Replacements in a minibinder against a Streptomyces SRPBCC family protein

Target sequence: MAQTSDNRIAVESLLDYTALPAPTLIARAEAVFVTVADVDDLGLWLNELGGTVHRTSAGDGLELWTLLTLTPPSRRRGRVPVRVSVPVPAGELVMDYIRAAVAA

Starting binder sequence: MEEEDLDEESKEIVKELEKLMKHFVKRMKKHGGPAINVEVSLIIPQILPNISEERADKIRQIMEEKYKEYLKEV

Predicted complex (target, then binder):
């Protein structure tokens, strides 16, 4: 009970003072999972929190891009893992700062 | 498969995925691209890494029906 609720609260607090897009937000014990509508929105999360981007080939001309990041430190709790995912058509132009964050 | 047959956690997941589906449909209409049910199927394993294959299949099936209904309205 408490870990999932704590994780949700941590990310919801972050969203209250940022303009980060979170069209879906599903909190679990191990991380908060956010899915965004396009790669530029994933870039907003990357700019705010840093982290690394992982790509998984998905077939049918799609890749899944996932940002692995953490909430900022808080007085009450440590940093919460956040995973921000978006399906990206293969060959779509992606801004350089986002591509530079992709893990090898 | 009926949405009310899902457990409460799965119902919440369907509700969140429905919101995302609307964003994917908007992208598809603007740029073309892969079918929305394929995009939803990619997301389910990422947000539900511990979900059983049976539960995931039920969610996919329900989302496919919701997609078909949404397309009738737009």
């Amino acid at each position: 009970m408490a870990q999932t609720s704590d994780n949700r609260i941590a990310v919801e607090s972050l969203l209250d003072y940022t303009a980060l897009p979170a069209p879906t937000l599903i909190a679990r014990a191990e991380a908060v999972f956010v899915t965004v509508a396009d790669v530029d929105d994933l870039g907003l999360w990357l700019n705010e929190l840093g982290g690394t981007v992982h790509r998984t080939s998905a077939g049918d001309g799609l890749e899944l891009w996932t940002l692995l990041t953490l909430t900022p430190p808080s007085r009450r709790r440590g940093r919460v893992p956040v995973r921000v995912s978006v399906p990206v058509p293969a060959g779509e132009l992606v801004m350089d700062y986002i591509r530079a964050a992709v893990a090898a | 498969m009926e949405e009310e047959d899902l457990d409460e956690e799965s119902k919440e997941i369907v509700k969140e995925l429905e919101k995302l589906m609307k964003h994917f449909v908007k992208r598809m209409k603007k740029h073309g691209g892969p079918a929305i049910n394929v995009e939803v199927s990619l997301i389910i394993p990422q947000i539900l890494p511990n979900i059983s294959e049976e539960r995931a299949d039920k969610i996919r099936q329900i989302m496919e029906e919701k997609y078909k209904e949404y397309l009738k309205e737009v």

All structures here are computed, and every verdict on binding is a prediction from a modeled interface rather than a measurement.

Step 1. Bearing the replacements I13→V and E16→D, the binder is predicted to bind with about unchanged strength. Both sit in its first helix, where I13 rests on target I26 and E16 on target T24 and I26. Each side chain loses one carbon and keeps its character, but the variant has no reliable pose to inspect. The starting design remains the parent sequence.

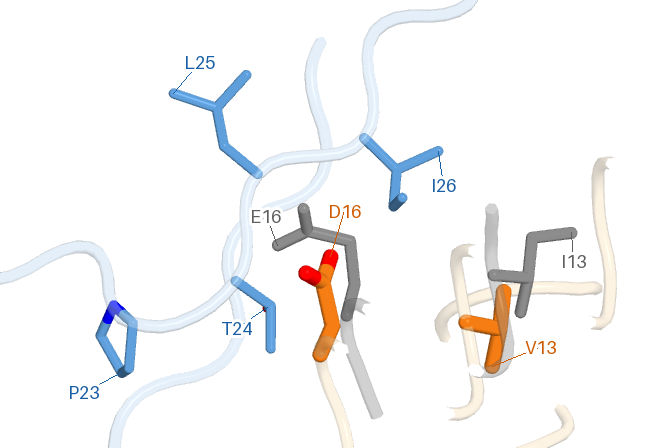
Binder replacements E16→D and I13→V beside target P23, T24, L25 and I26, with old side chains gray, new ones orange and target residues blue. The close-ups each come from a single predicted structure, whose polar contacts are dashed; the text goes by what most predictions agree on, which may be fewer bonds.

Step 2. Adding R27→M to the binder should make binding weaker. R27, also in the first helix, hydrogen-bonds to the backbone of target A37 and P87. Methionine cannot donate such bonds, a likely cause, though its placement is uncertain. The replacement is dropped.

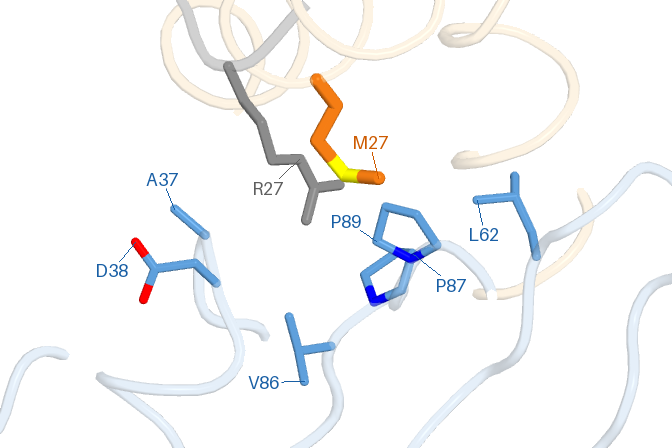
Binder R27→M near target A37, D38, P87 and P89.

Step 3. For L20→H, the predicted effect on binding is unfavorable. Binder L20 lies against target T24 and T35 from the middle of the first helix. No dependable pose emerges, but a flat, polar ring may suit this spot less than an aliphatic side chain. Leucine stays.

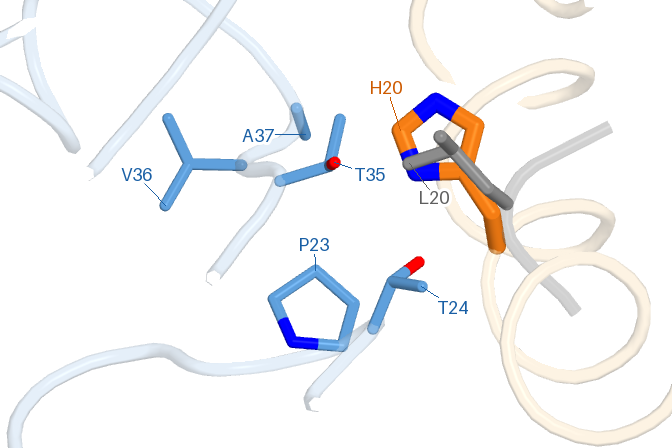
Binder L20→H near target P23, T24, T35, V36 and A37.

Step 4. The replacements are E16→K and E39→R, and predicted binding worsens. Binder E16 contacts target T24 and I26, while E39, in the second helix, touches target P87. With two charges reversed together and no trustworthy pose, neither can be singled out. Both are discarded.

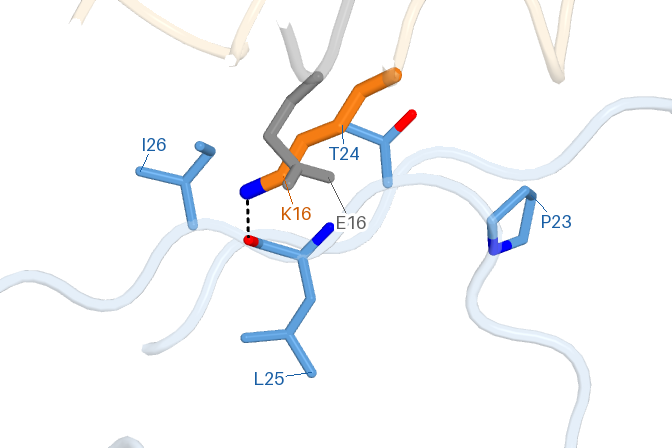
Binder E16→K beside target P23, T24, L25 and I26.

Step 5. Once R27→Q is introduced, the binder is expected to bind more loosely. Glutamine can donate hydrogen bonds, but it is shorter than arginine and uncharged. Its pose is unresolved, yet the result suggests that polarity alone cannot replace arginine's reach toward the backbone of target A37 and P87. Arginine stays.

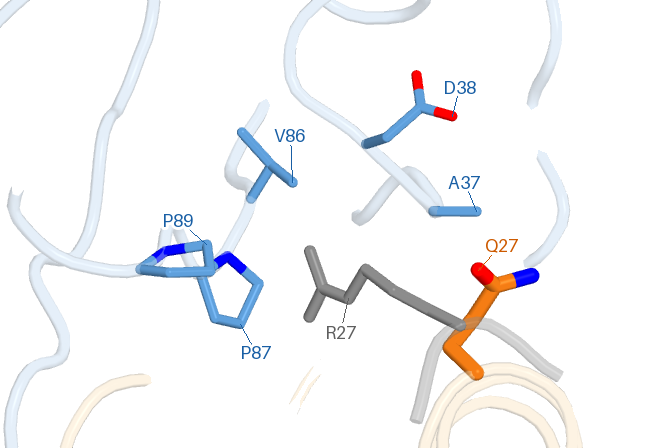
Binder R27→Q near target A37, D38, P87 and P89.

Step 6. Bearing L42→I, the binder is predicted to bind about as strongly as the parent sequence. L42, in the second helix, meets target A58 and L62. An equally large hydrophobic side chain could plausibly do the same, although the model cannot place it with confidence. The replacement is not kept.

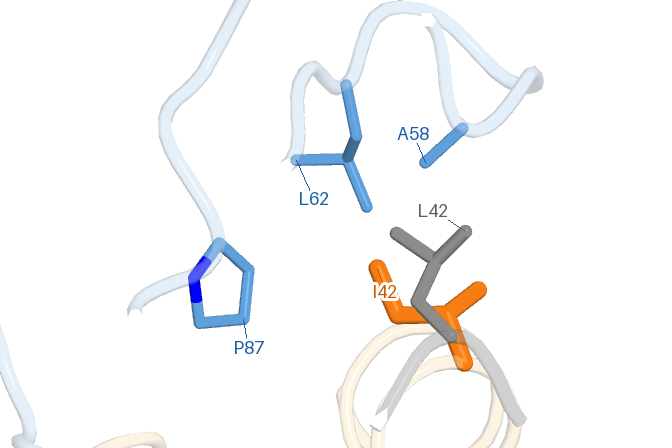
Binder L42→I near target A58, L62 and P87.

Step 7. Adding L17→H should make binding tighter. In the binder's first helix, L17 has no lasting contact with the target, whereas histidine lies against target T24 and hydrogen-bonds to target T35. A ring able to both pack and pair with a threonine hydroxyl probably helps fix the helix in place.

Elsewhere, binder E12 gains a salt bridge to target R8, L20 reaches target A37, and V38 reaches target L62. Binder E39, L42 and I43 lose touch with target P87, L62 and T35, respectively. This variant becomes the parent sequence.

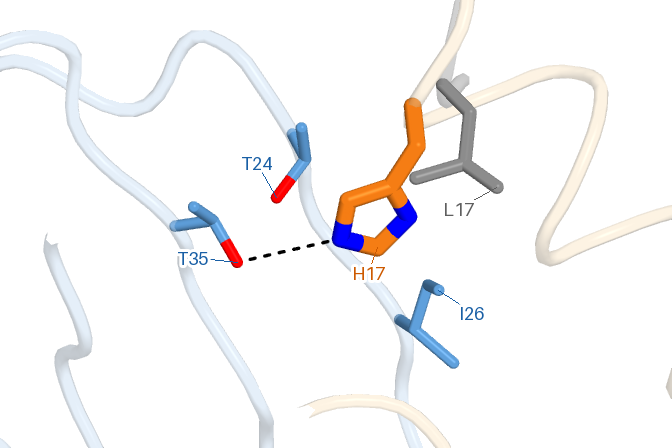
Binder L17→H beside target T24, I26 and T35.

Step 8. For L20→V, the predicted effect is favorable. Binder L20 now touches target P23, T24, T35 and A37; valine keeps all but A37, and binder L42 loses target T56. The contacts alone do not explain the gain. Taken with step 3, it suggests that a compact aliphatic residue sits best here. V20 is carried forward.

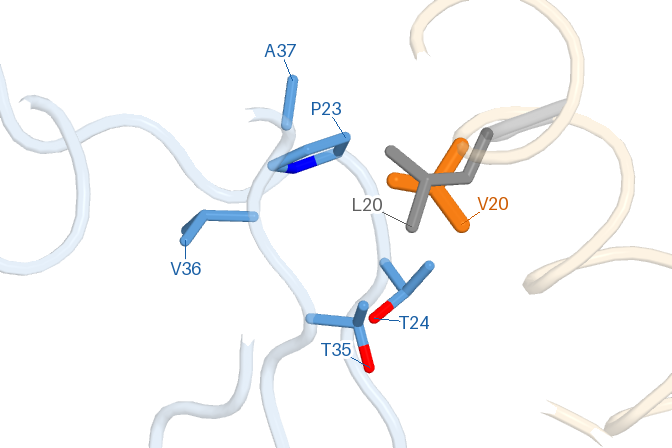
Binder L20→V near target P23, T24, T35, V36 and A37.

Step 9. The replacements are A35→V and Q46→E, both in the second helix, and predicted binding holds roughly steady. Binder position 35 trades target P87 for target L62. Binder Q46 only grazes target F33, L64, T66 and S85, while glutamate forms a salt bridge with target R83. Binder H17 and L42 add packing on target T35 and T56, but R27 loses its salt bridge to target D38, so gains and losses may cancel. The parent sequence is unchanged.

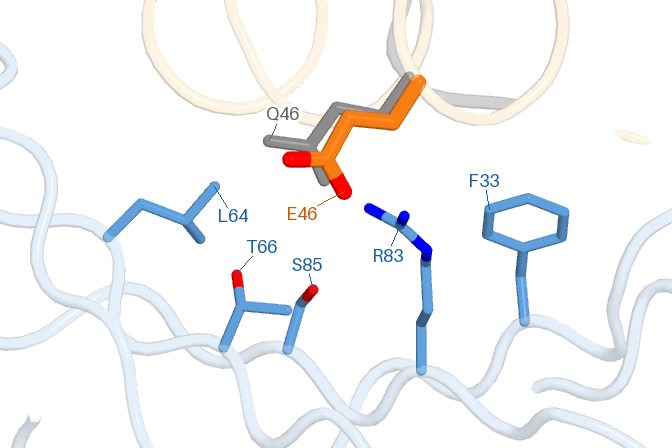
Binder Q46→E among target F33, L64, T66, R83 and S85.

Step 10. Once E16→G, K19→E and I43→V are introduced, the binder is expected to bind more loosely. Binder E16 rests on target T24 and I26 and hydrogen-bonds to the backbone of target L25; glycine, which also tends to destabilize helices, offers only a backbone hydrogen bond to T24. Binder E19 presses on target P23, which K19 merely brushes, and V43 keeps target L64 but gives up S85.

The pose shifts. Binder E9 gains target I26 and H17 hydrogen-bonds to target T24, while V20, F24 and M28 lose target T24, A37 and P87, respectively. Lost packing may explain the decline, but no single replacement can be blamed. None is kept.

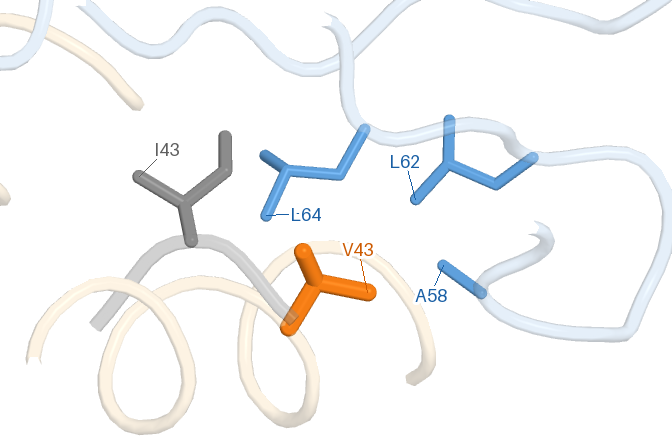
Binder I43→V near target A58, L62 and L64, with the old binder laid onto the new pose.

Step 11. Bearing Q46→E and L71→A, the binder is predicted to bind with much the same strength. E46 again pairs with target R83, while position 71, in the binder's third helix, has no persistent target contact either way. Binder H17 and R27 add packing on target T35 and D38. The R83 salt bridge has now twice come without a net gain, perhaps because it barely repays the cost of pulling water off the two charges. The parent sequence stands.

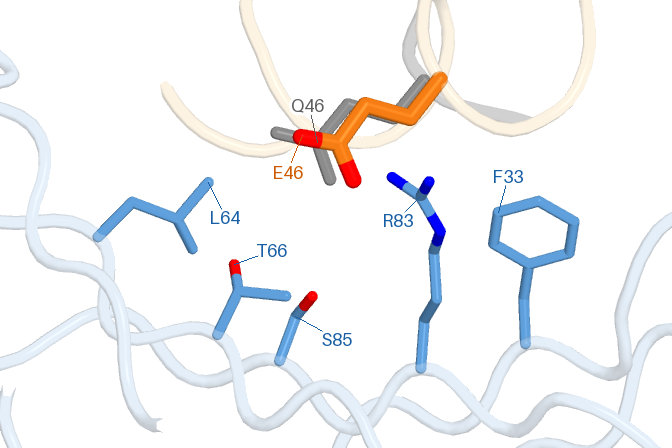
Binder Q46→E among target F33, L64, T66, R83 and S85.

Step 12. Adding R27→F and H31→I should make binding far weaker. In the parent sequence, R27 lies on target A37 and forms salt bridges with target D38 and D41, while H31, early in the second helix, rests on target L62 and P89. The variant has no reliable pose. Phenylalanine cannot pair with the aspartates, a plausible cause, though the loss of H31 may contribute. Both are discarded.

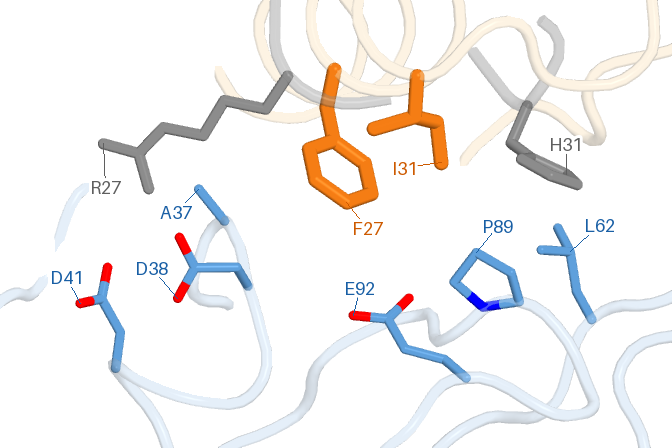
Binder R27→F and H31→I near target A37, D38, D41, L62 and P89.

Step 13. For R27→I with L48→K, the predicted effect is strongly unfavorable. Isoleucine cannot make R27's salt bridges to target D38 and D41, whereas L48, in a binder loop, only skims target R28. The pose is uncertain, and lysine might be repelled by R28, but every variant lacking R27 has fared worse, which points to the missing arginine. Neither replacement is kept.

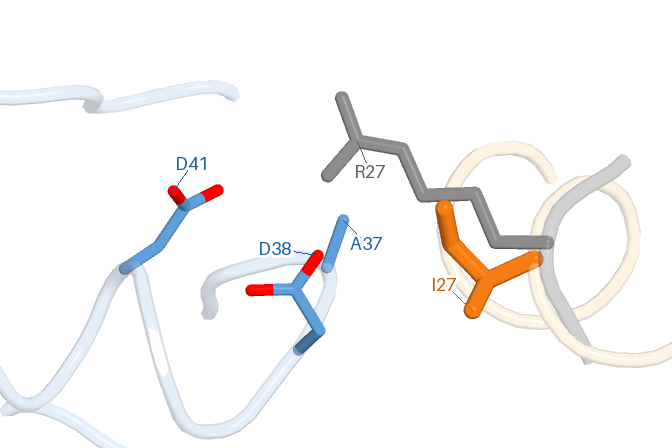
Binder R27→I near target A37, D38 and D41, with the variant laid onto the earlier design's pose.

Step 14. The replacements are E9→D, H23→L and L42→I, and predicted binding improves greatly. In the first helix, D9 preserves the salt bridge to target R28, and L23 covers target P23 as well as the A37 that histidine touches. In the second, I42 keeps target A58 but loses L64. Binder E12 gains target I26, V20 gains target V36, and K19 hydrogen-bonds to the backbone of target P23, while V38 and I43 lose target L64 and S85.

Leucine suits a nonpolar proline and alanine, and the first helix seems to seat more closely. L42→I alone was about neutral in an earlier background, but this step cannot apportion the credit. All three enter the parent sequence.

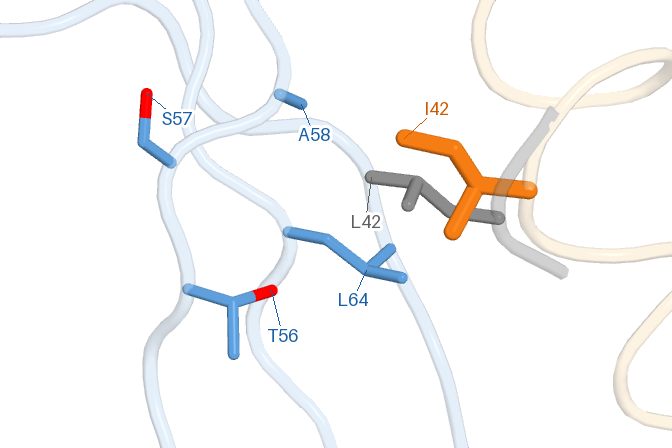
Binder L42→I near target T56, S57, A58 and L64.

Step 15. Once M28→F is introduced, the binder is expected to bind much more loosely. At the end of the first helix, M28 touches target P89, and phenylalanine touches both P87 and P89. Binder R27 adds packing on target D38, but H31 loses target L62 and P89, and V20 loses target V36. The rigid ring probably crowds its neighbors off the target where flexible methionine fits among them. Methionine stays.

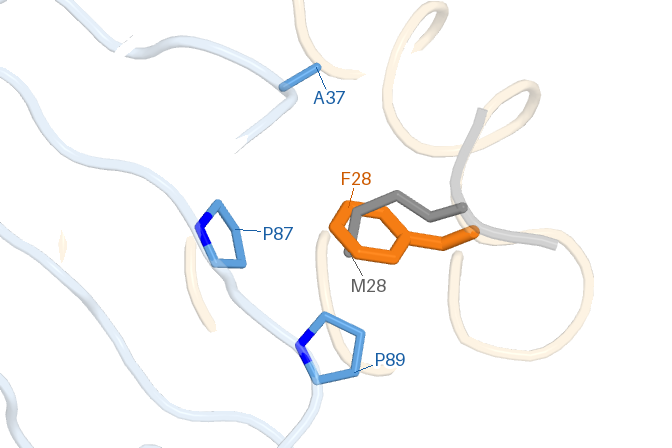
Binder M28→F near target A37, P87 and P89.

Step 16. Bearing I13→V and V74→Q, the binder is predicted to bind more strongly. V13 rests on target I26 just as isoleucine does, and position 74, at the binder's C-terminus, stays without a regular target contact. Binder H17 and V38 gain packing on target T35 and L64, while E12 and I43 lose target I26 and P87. These shifts do not clearly explain the gain, and I13→V was part of a neutral pair in step 1. Both replacements are carried forward.

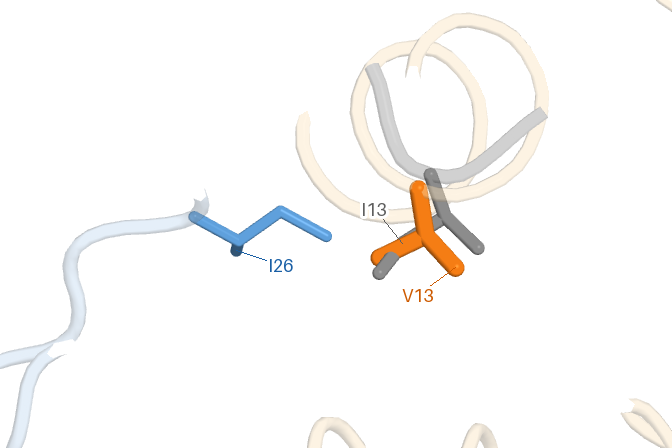
Binder I13→V beside target I26.

Step 17. Adding I43→L should make binding weaker. In the second helix, I43 sits on target L64, whereas leucine contacts target T35 and S85 instead. Binder R27 gains a salt bridge to target D38, and V20 loses target V36. Exchanging a hydrophobic partner for two more polar ones may be the cost. The replacement is dropped.

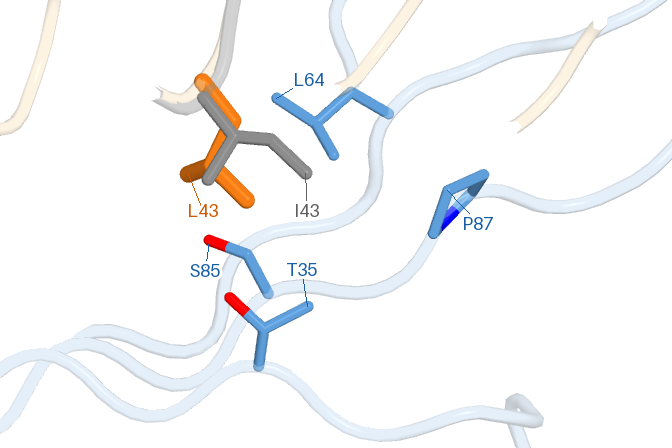
Binder I43→L among target T35, L64, S85 and P87.

The best design is the one from step 16, carrying E9→D, I13→V, L17→H, L20→V, H23→L, L42→I and V74→Q. It has a confidently modeled interface and is predicted to bind far better than the starting design.

Final binder sequence: MEEEDLDEDSKEVVKEHEKVMKLFVKRMKKHGGPAINVEVSIIIPQILPNISEERADKIRQIMEEKYKEYLKEQ

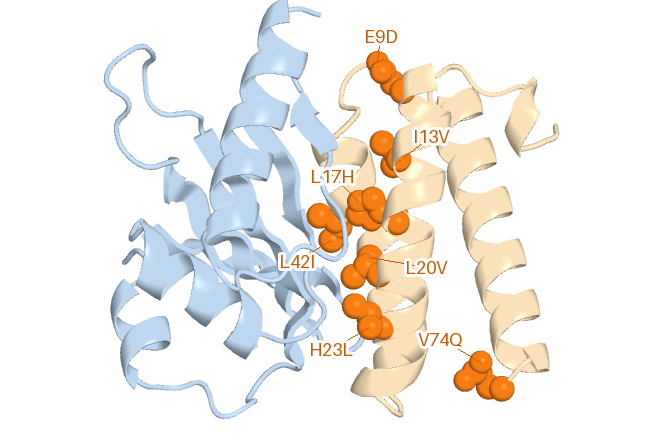
The final complex, with the target pale blue, the binder pale orange and side chains that differ from the start as orange spheres.

Against this target, the predictions favor a largely nonpolar interface on two helices, flanked by charge pairs. On the binder's first helix, acids at 9 and 12 meet target R28 and R8, and arginine at 27 meets target D41. Between them, the preferred set is a small aliphatic residue at 13 on target I26, glutamate at 16 along target T24 to I26, histidine at 17 by target T24 and T35, valine at 20, and leucine at 23 over target P23 and A37. Binder F24, M28, H31, P34, V38, I42 and I43 cover the hydrophobic surface of target A58, L62, L64, P87 and P89, and binder I47 meets target I26 and F33.

The predictions argue against replacing binder R27, and against histidine at 20, phenylalanine at 28 or leucine at 43. Lysine or glycine at 16 and valine at 43 are also suspect, though tested only alongside other replacements. An added salt bridge to target R83 brings no evident predicted benefit, and new contacts seem to count for little when they displace the packing around them.